Designing a minibinder against a DUF167 family protein from Phyllobacteriaceae

The target is a DUF167 family protein from Phyllobacteriaceae, possibly one domain of a longer sequence: MVASFFRERDDGVELYVRLTPRAAKDTVEGVEQTADGRCHLAARVRAVPEKGEANSALEKLLAAEFGIPRKFVKVVAGSTSRLKTIRIIGNTAELAKLMMGLAGRGARSLSRHSG
The starting minibinder has 94 residues: DFDRAFSRINEAVQDAFDAIERYLDRRLRRVQRRKREGGVGERELERLSREEQELIQLRSELREANERYSEWYERQYKALKKIYERLRRRFGGQ

The predicted pose of the binder on its target:
């Protein structure tokens, strides 16, 4: 299965996210695969990419999406790049199950379309 | 505003990286599609495979270039922000 958009760690997961700032809506769009076979989660935030505001908005969005306290979601790499690595601290098996569920749905955010 | 101006620089550069990335992905998908089609001889499959490997390598190089640019950008931002803040402390208390 397509699990290459995240990686298991002893204390949680690392998640690869492509962030589009200045968007009309905060939403998780889903898992995308580039032609070289790599995968990432696509996400959009309204926040501007200034002084870490877009990164903070991403952390908040992911925390809400996965039902995890915000303090356990951190951008750990790619702070100035659109492709970022997010560390999520928690039970690895539970988090991995959530990630696999997202991949199985074809990467559609439940909040991306209301219709 | 200093932060807004500096952010616009990075946005423009990331747009350029995105444009090159989109071109590479489109080209790579085209090569992959051609390899899956019938009627492609052994010599053409070899040429397509070489092109595919070149495109994958170029995409890797683009990613590395973005990493180097991002490190440089952060250094410039930090250095210029320090100067800006010193100026505001010294002269900006109007």
């Amino acid at each position: 299965m397509v699990a290459s958009f995240f990686r298991e760690r002893d204390d949680g997961v690392e998640l690869y996210v492509r962030l589009t700032p200045r968007a009309a809506k905060d939403t998780v769009e889903g898992v995308e695969q580039t032609a070289d076979g790599r995968c990432h989660l696509a996400a959009r935030v309204r926040a501007v990419p200034e002084k870490g505001e877009a990164n903070s908005a991403l952390e908040k969005l992911l925390a809400a999406e996965f039902g995890i306290p915000r303090k356990f979601v951190k951008v750990v790499a790619g702070s100035t790049s659109r492709l970022k690595t997010i560390r999520i601290i928690g039970n690895t098996a539970e988090l991995a199950k959530l990630m696999m569920g997202l991949a199985g749905r074809g990467a559609r955010s439940l909040s991306r379309h209301s219709g | 505003d200093f932060d807004r101006a500096f952010s616009r620089i990075n946005e423009a550069v990331q747009d350029a990286f995105d444009a090159i990335e989109r071109y590479l992905d489109r080209r790579l998908r085209r090569v992959q599609r051609r390899k899956r089609e019938g009627g492609v001889g052994e010599r053409e499959l070899e040429r397509l495979s070489r092109e595919e490997q070149e495109l994958i390598q170029l995409r890797s190089e683009l990613r590395e270039a973005n990493e180097r640019y991002s490190e440089w950008y952060e250094r410039q931002y930090k250095a210029l922000k320090k100067i800006y803040e010193r100026l505001r402390r010294r002269f900006g208390g109007q």
Everything reported here, structures and outcomes alike, is computed by a model; nothing has been measured in a laboratory.

The first round applies p.Gln14His/p.Arg29Met to the starting design, which serves as the parent. Both residues sit on the binder's first helix. Gln14 rests against target Arg82, while the Arg29 side chain lies on target Ala35 and hydrogen-bonds to the backbone of target Gln33. How well do histidine and methionine serve in their place?

Prediction: predicted binding is reduced, so the parent stays as it is. His14 picks up a hydrogen bond to the backbone of target Thr80 and touches Ser81 as well as Arg82. Met29, however, holds no steady contact with the target. That loss may outweigh the gains at position 14, though the two mutations are not separated.

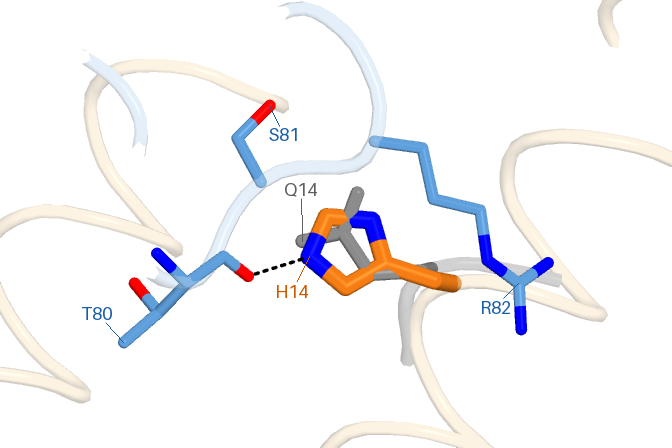
Close-up of p.Gln14His with target Thr80, Ser81 and Arg82; the old side chain is gray, the new one orange and the target's residues blue. Dashes in these pictures mark polar contacts in a single prediction; a bond that most other predictions lack is treated as absent in the text.

The next round takes the same parent and makes p.Glu11Ser/p.Lys81Gln. Glu11, on the first helix, forms a salt bridge with target Arg22 and also touches target Pro49. Lys81, on the second helix, lies near target Lys51, which carries the same charge. What follows when both side chains become neutral?

Prediction: predicted binding is weaker, and the parent is kept. Ser11 still hydrogen-bonds to Arg22, and Gln81 makes no lasting contact. Binder Asp25 gains a hydrogen bond to the backbone of target Ala35. A likely reason for the drop is that serine has no negative charge to pair with Arg22.

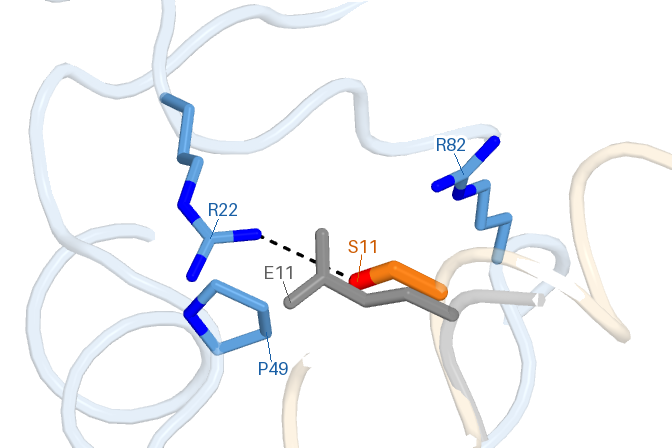
Close-up of p.Glu11Ser with target Arg22, Pro49 and Arg82.

Now the pair is p.Asp3Asn/p.Ser70Phe. Asp3, near the start of the first helix, touches target Lys51. Ser70, on the second helix, makes only marginal contact with target Thr80 and Ser81. Can the interface take a neutral residue at one place and a large ring at the other?

Prediction: predicted binding is greatly reduced, and the parent is unchanged. The model does not settle on a reliable placement, so the new contacts cannot be read. Phenylalanine is far bulkier than serine and may crowd this spot, but the loss of charge at position 3 could also contribute.

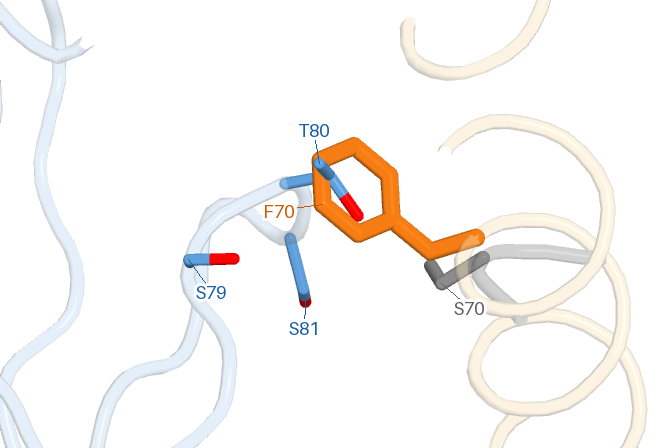
Close-up of p.Ser70Phe, the variant laid onto the parent's pose, with target Ser79, Thr80 and Ser81.

Another round returns to Glu11, this time with p.Glu11Trp/p.Asp15Thr. In the parent, Glu11 pairs with target Arg22 and touches Pro49, while Asp15, further along the same helix, forms a salt bridge with target Arg82. Could a large aromatic residue and a small polar one do these jobs?

Prediction: predicted binding is much weaker, and neither mutation is kept. No trustworthy arrangement of the new side chains emerges. Two negative charges facing two target arginines are gone, which probably matters, although the round cannot say which loss costs more.

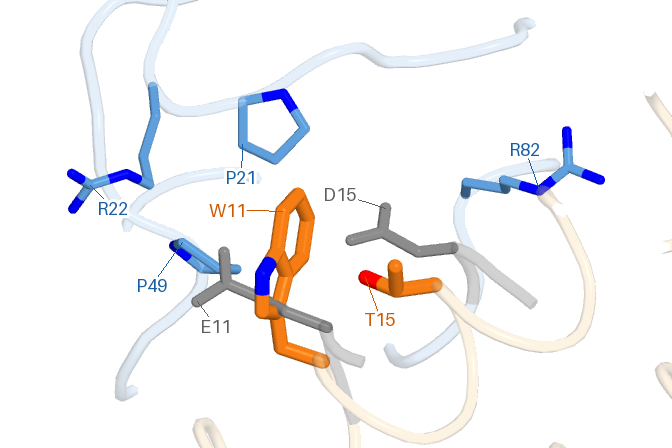
Close-up of p.Glu11Trp/p.Asp15Thr with target Pro21, Arg22, Pro49 and Arg82.

Consider p.Asp25Met/p.Ser70Trp on the same parent. Asp25 lies against target Ala35 from the first helix, and Ser70 sits at the edge of target Thr80 and Ser81. Does more hydrophobic surface help at these two positions?

Prediction: it does not; predicted binding is strongly reduced, and the parent remains. The modelled complex is too uncertain to show what Met25 or Trp70 touches. Both replacements are larger than the originals, and tryptophan much more so, which makes crowding a plausible cause.

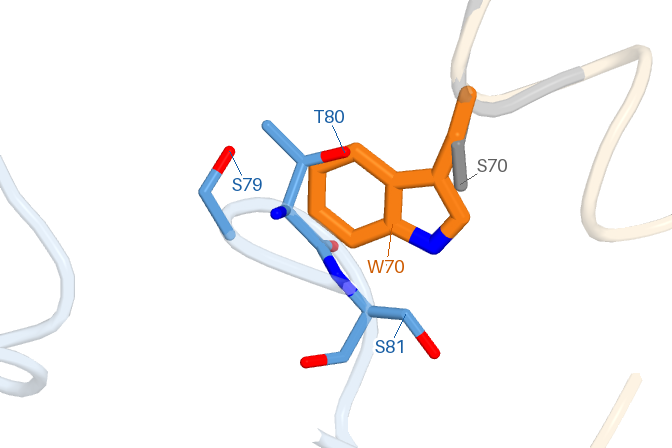
Close-up of p.Ser70Trp, the variant laid onto the parent's pose, with target Ser79, Thr80 and Ser81.

Tyrosine brings both a ring and a hydroxyl group. In p.Gln32Tyr/p.Ser70Tyr it enters twice: at Gln32, whose side chain hydrogen-bonds to the backbone of target Ala35, and at Ser70, beside target Thr80 and Ser81. Is its polar group enough to suit either site?

Prediction: predicted binding is far weaker, so the parent carries on without these mutations. The new contacts cannot be assigned with confidence. As tyrosine is much larger than either glutamine or serine, size is again a reasonable suspect, at one site or both.

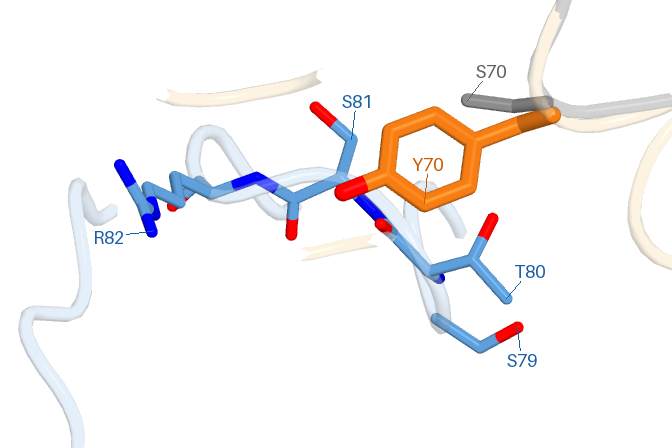
Close-up of p.Ser70Tyr, the variant laid onto the parent's pose, with target Ser79, Thr80, Ser81 and Arg82.

The following round is p.Glu11Val/p.Asp18Asn. Glu11 pairs with target Arg22 and touches Pro49. Asp18, one of the acidic residues on the first helix, forms salt bridges with both target Arg18 and target Arg82. What does the interface do without these two charges?

Prediction: predicted binding falls by a large margin, and the parent is retained. The model gives no dependable position for Val11 or Asn18. Neither side chain carries a charge, so the likely cost is lost attraction to the target's arginines, with the two contributions left unseparated.

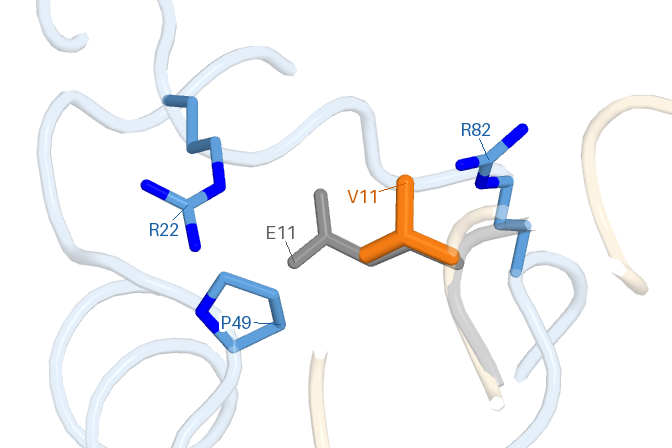
Close-up of p.Glu11Val, the variant laid onto the parent's pose, with target Arg22, Pro49 and Arg82.

Here the mutations fall on different helices: p.Gln14Gly/p.Arg63His. Gln14 touches target Arg82. Arg63, on the second helix, forms a salt bridge with target Asp36 but also lies against target Arg38, a like charge. Would smaller side chains fit better?

Prediction: predicted binding is much reduced, and the parent stands. No confident set of contacts is available for either new residue. Glycine has no side chain to rest on Arg82, which may be part of the explanation; the share due to His63 is unknown.

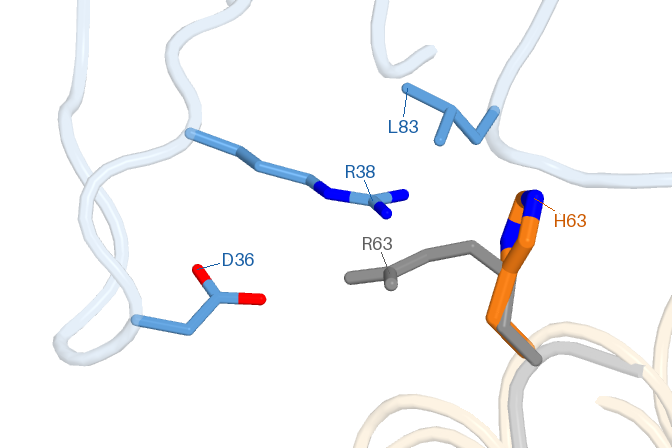
Close-up of p.Arg63His, the variant laid onto the parent's pose, with target Asp36, Arg38 and Leu83.

Next comes p.Arg4Ile/p.Tyr73Phe. Arg4 lies against target Glu50 near the start of the first helix, and Tyr73 touches target Thr80 from the second. One mutation removes a charge and the other a hydroxyl group. How much does the interface rely on them?

Prediction: predicted binding is essentially unchanged, and the parent is not replaced. Ile4 still touches Glu50, and Phe73 still touches Thr80. Binder Asp3 gains contact with Glu50, while binder Ser7 loses its hydrogen bond to the backbone of Pro49. Keeping both original contacts probably explains the small effect.

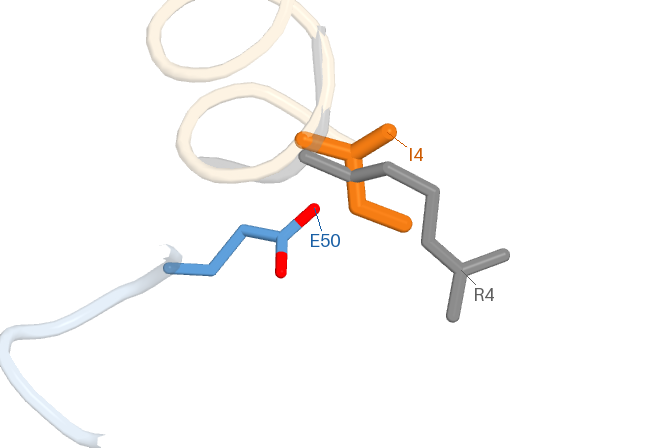
Close-up of p.Arg4Ile with target Glu50.

The p.Tyr73Phe mutation appears again, now in p.Asp25Thr/p.Tyr73Phe. The parent's Asp25 touches target Ala35, and its Tyr73 touches target Thr80. With threonine at position 25 instead of an acid, where does binding go?

Prediction: it drops sharply, with predicted binding much weaker, and the parent is kept. The new side chains have no reliable modelled placement. Because p.Tyr73Phe is tolerated alongside p.Arg4Ile, suspicion falls mainly on p.Asp25Thr, which removes a negative charge. Still, neither mutation is tested alone.

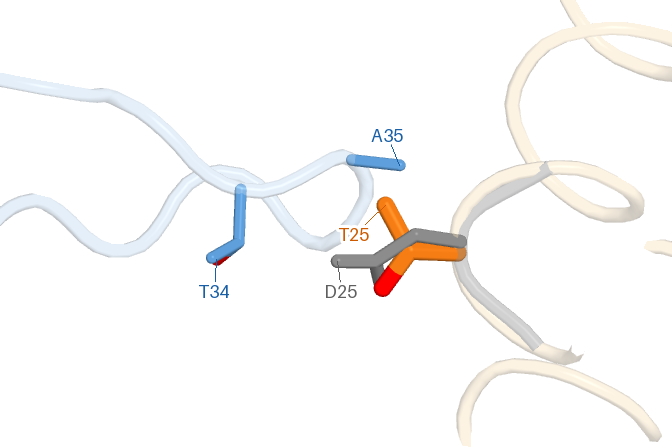
Close-up of p.Asp25Thr, the variant laid onto the parent's pose, with target Thr34 and Ala35.

A milder-looking pair is p.Asp15Glu/p.Gln32Thr. Asp15 forms a salt bridge with target Arg82, and glutamate preserves its charge on a longer side chain. Gln32 hydrogen-bonds to the backbone of target Ala35, and threonine is shorter but still polar. Does keeping the general chemistry keep the binding?

Prediction: predicted binding is greatly reduced, and the parent is unchanged. The model is not sure where either new residue sits. Side-chain length may matter at one or both positions, since charge at position 15 and polarity at position 32 are both preserved.

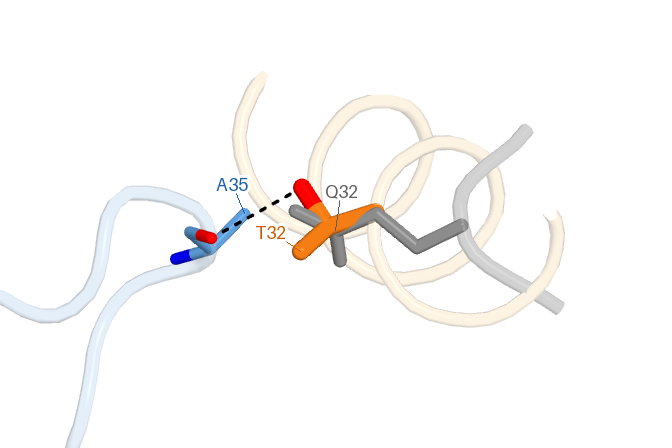
Close-up of p.Gln32Thr with target Ala35.

The second helix takes both mutations in p.Arg59Met/p.Glu74Lys. In the parent, Arg59 touches target Thr34 and Asp36. Glu74 touches target Thr80 and hydrogen-bonds to target Ser79. What comes of trading an arginine for a hydrophobic residue and reversing a charge nearby?

Prediction: predicted binding is greatly improved, and both mutations are carried forward in a new parent. Met59 keeps its contact with Asp36, and Lys74 keeps Thr80 but loses the hydrogen bond to Ser79. Binder Asp25 now hydrogen-bonds to the backbone of Ala35. These modest changes do not explain so large a gain, nor show which mutation drives it.

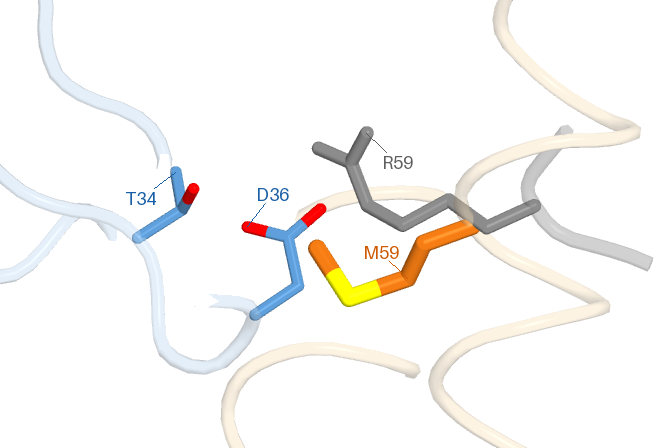
Close-up of p.Arg59Met with target Thr34 and Asp36.

On this new parent, the round is p.Glu21Leu/p.Ser60Glu. Glu21, on the first helix, forms a salt bridge with target Arg18 and touches target Leu110. Ser60, on the second, has only slight contact with target Arg38. Does it matter where the negative charge sits?

Prediction: predicted binding is about the same, and the parent stays. Leu21 keeps Leu110 but gives up Arg18, which binder Asp18 also releases. Glu60 forms a salt bridge with Arg38. Gln14 gains a hydrogen bond to the backbone of Arg82, and Asp25 touches Thr34, while binder Arg22 comes near the like-charged target Arg18. The gains and losses may simply offset each other.

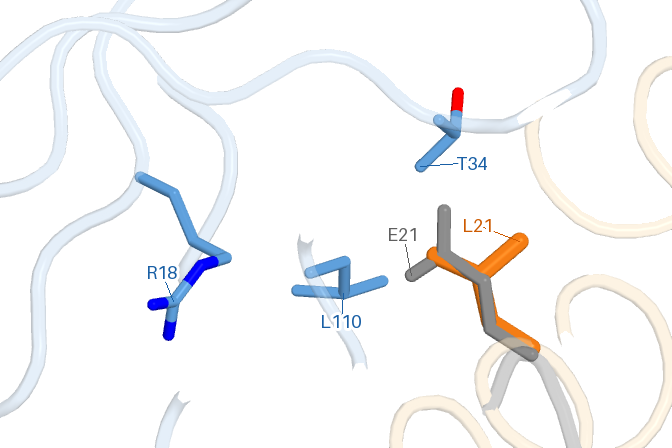
Close-up of p.Glu21Leu with target Arg18, Thr34 and Leu110.

Then p.Arg4Thr/p.Gln14Trp. In the current parent, Arg4 forms a salt bridge with target Glu50, and Gln14 touches target Arg82. Is a broad aromatic side chain at position 14 worth having, with a short polar one at position 4?

Prediction: predicted binding is reduced, and the parent holds. Thr4 hydrogen-bonds to Glu50. Trp14 touches target Pro21, Pro49, Thr80, Ser81 and Arg82, and hydrogen-bonds to the backbone of Thr80. The Ser70 backbone also gains a hydrogen bond to Thr80, while binder Arg22 nears target Arg18. With so much added contact, the modelled interface does not explain the decline.

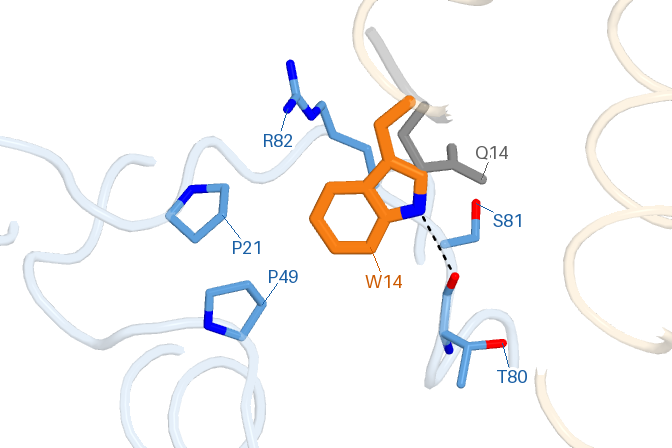
Close-up of p.Gln14Trp with target Pro21, Pro49, Thr80, Ser81 and Arg82.

Two arginines change in p.Arg29Leu/p.Arg63Tyr. Arg29 touches target Ala35 and Ser109 and hydrogen-bonds to the backbone of Gln33. Arg63 pairs with target Asp36 and hydrogen-bonds to Thr34, but lies against the like-charged Arg38. Can uncharged side chains make up for those polar links?

Prediction: predicted binding is improved, and both mutations join the parent. Leu29 keeps Ala35, and Tyr63 touches Arg38 and target Leu83. Asp25 gains contact with Thr34 and hydrogen bonds to both the backbone and side chain of Ser111, while binder Ile56 loses Asp36. Tyrosine's ring may suit Leu83 while removing a like charge beside Arg38, but the pair is tested only together.

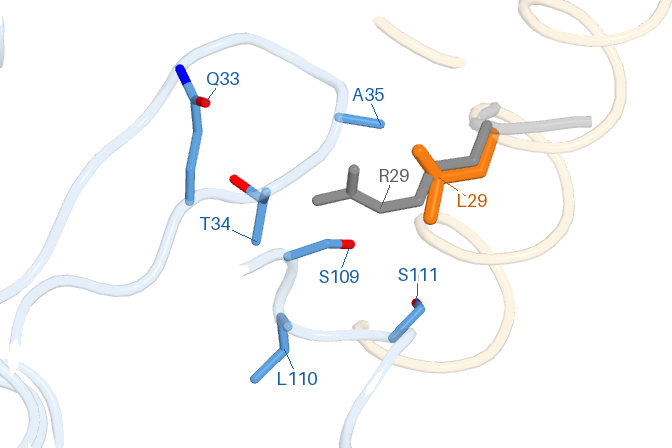
Close-up of p.Arg29Leu with target Gln33, Thr34, Ala35, Ser109, Leu110 and Ser111.

From this updated parent comes p.Asp15Tyr/p.Tyr63Thr. Asp15 forms its salt bridge with target Arg82, and Tyr63 touches target Arg38 and Leu83. What if the ring moves to the first helix and a small polar residue takes its old place?

Prediction: predicted binding is weaker, and the parent is kept. Tyr15 only grazes Arg82, and Thr63 hydrogen-bonds to Arg38 without touching Leu83. Arg4 gains a salt bridge with Glu50, but Ser7 and the Ser70 backbone lose their hydrogen bonds to Pro49 and Thr80. The missing negative charge opposite Arg82 is one likely cost.

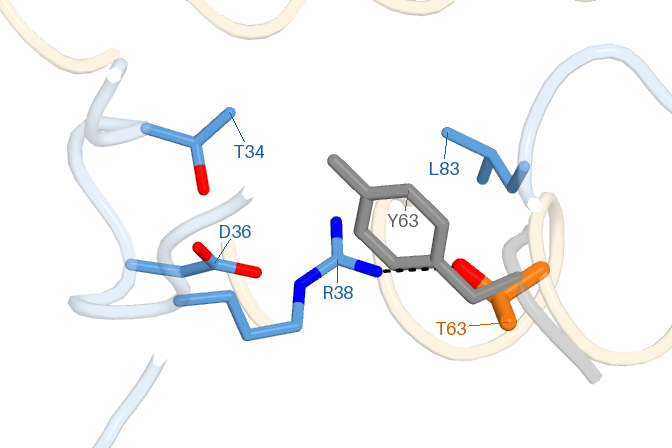
Close-up of p.Tyr63Thr with target Thr34, Asp36, Arg38 and Leu83.

Position 14 returns in p.Gln14Tyr/p.Arg26Ser. Gln14 rests on target Arg82, and Arg26, also on the first helix, has slight contact with target Ser111. Do a tyrosine and a serine make more of these places?

Prediction: predicted binding is reduced, and the parent remains. Tyr14 touches Thr80, Ser81 and Arg82 and hydrogen-bonds to the backbone of Thr80, while the backbone of Ser26 hydrogen-bonds to Ser111. Lys74 loses its contact with Thr80. The contacts mostly grow, so they give no clear reason for the decline.

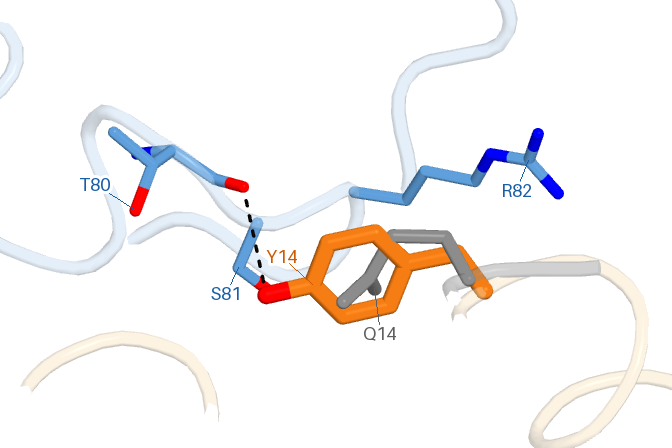
Close-up of p.Gln14Tyr with target Thr80, Ser81 and Arg82.

The overall best is therefore the parent carrying p.Arg29Leu/p.Arg59Met/p.Arg63Tyr/p.Glu74Lys, with predicted binding far stronger than that of the starting design: DFDRAFSRINEAVQDAFDAIERYLDRRLLRVQRRKREGGVGERELERLSREEQELIQLMSELYEANERYSEWYKRQYKALKKIYERLRRRFGGQ

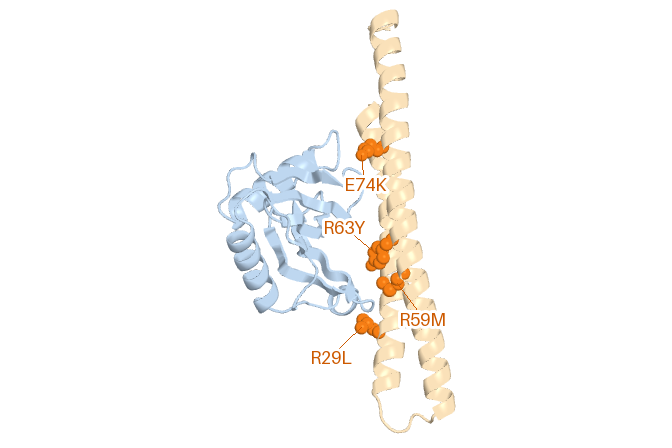
The whole final complex, with the target pale blue, the binder pale orange and the side chains that differ from the start shown as orange spheres.

What does this target want from a binder? The predictions favor an acidic face on the first helix, matched to the target's basic residues: Glu11 for Arg22, Asp15 for Arg82, and Asp18 for Arg18 and Arg82. Every round that replaces one of these lowers predicted binding, even when Asp15 becomes glutamate. Glu21 looks more replaceable, at least when Glu60 is added. Asp25 is also best kept, beside Thr34, Ala35 and Ser111.

Gln14 and Gln32 are favored as they are. Extra contacts from histidine, tryptophan or tyrosine at position 14 never come with better predicted binding, so contact alone is a poor guide there. Ser70 is best left small, since all three aromatic replacements coincide with large losses.

On the second helix, the favored set is Met59 near Thr34 and Asp36, Tyr63 against Arg38 and Leu83, and Lys74 by Thr80, with Leu29 on the first helix covering Ala35. Position 63 seems to need the right ring, as histidine and threonine both appear in weaker designs. Position 73 accepts phenylalanine in one pairing. Because mutations always come in pairs, these lessons about single positions remain tentative.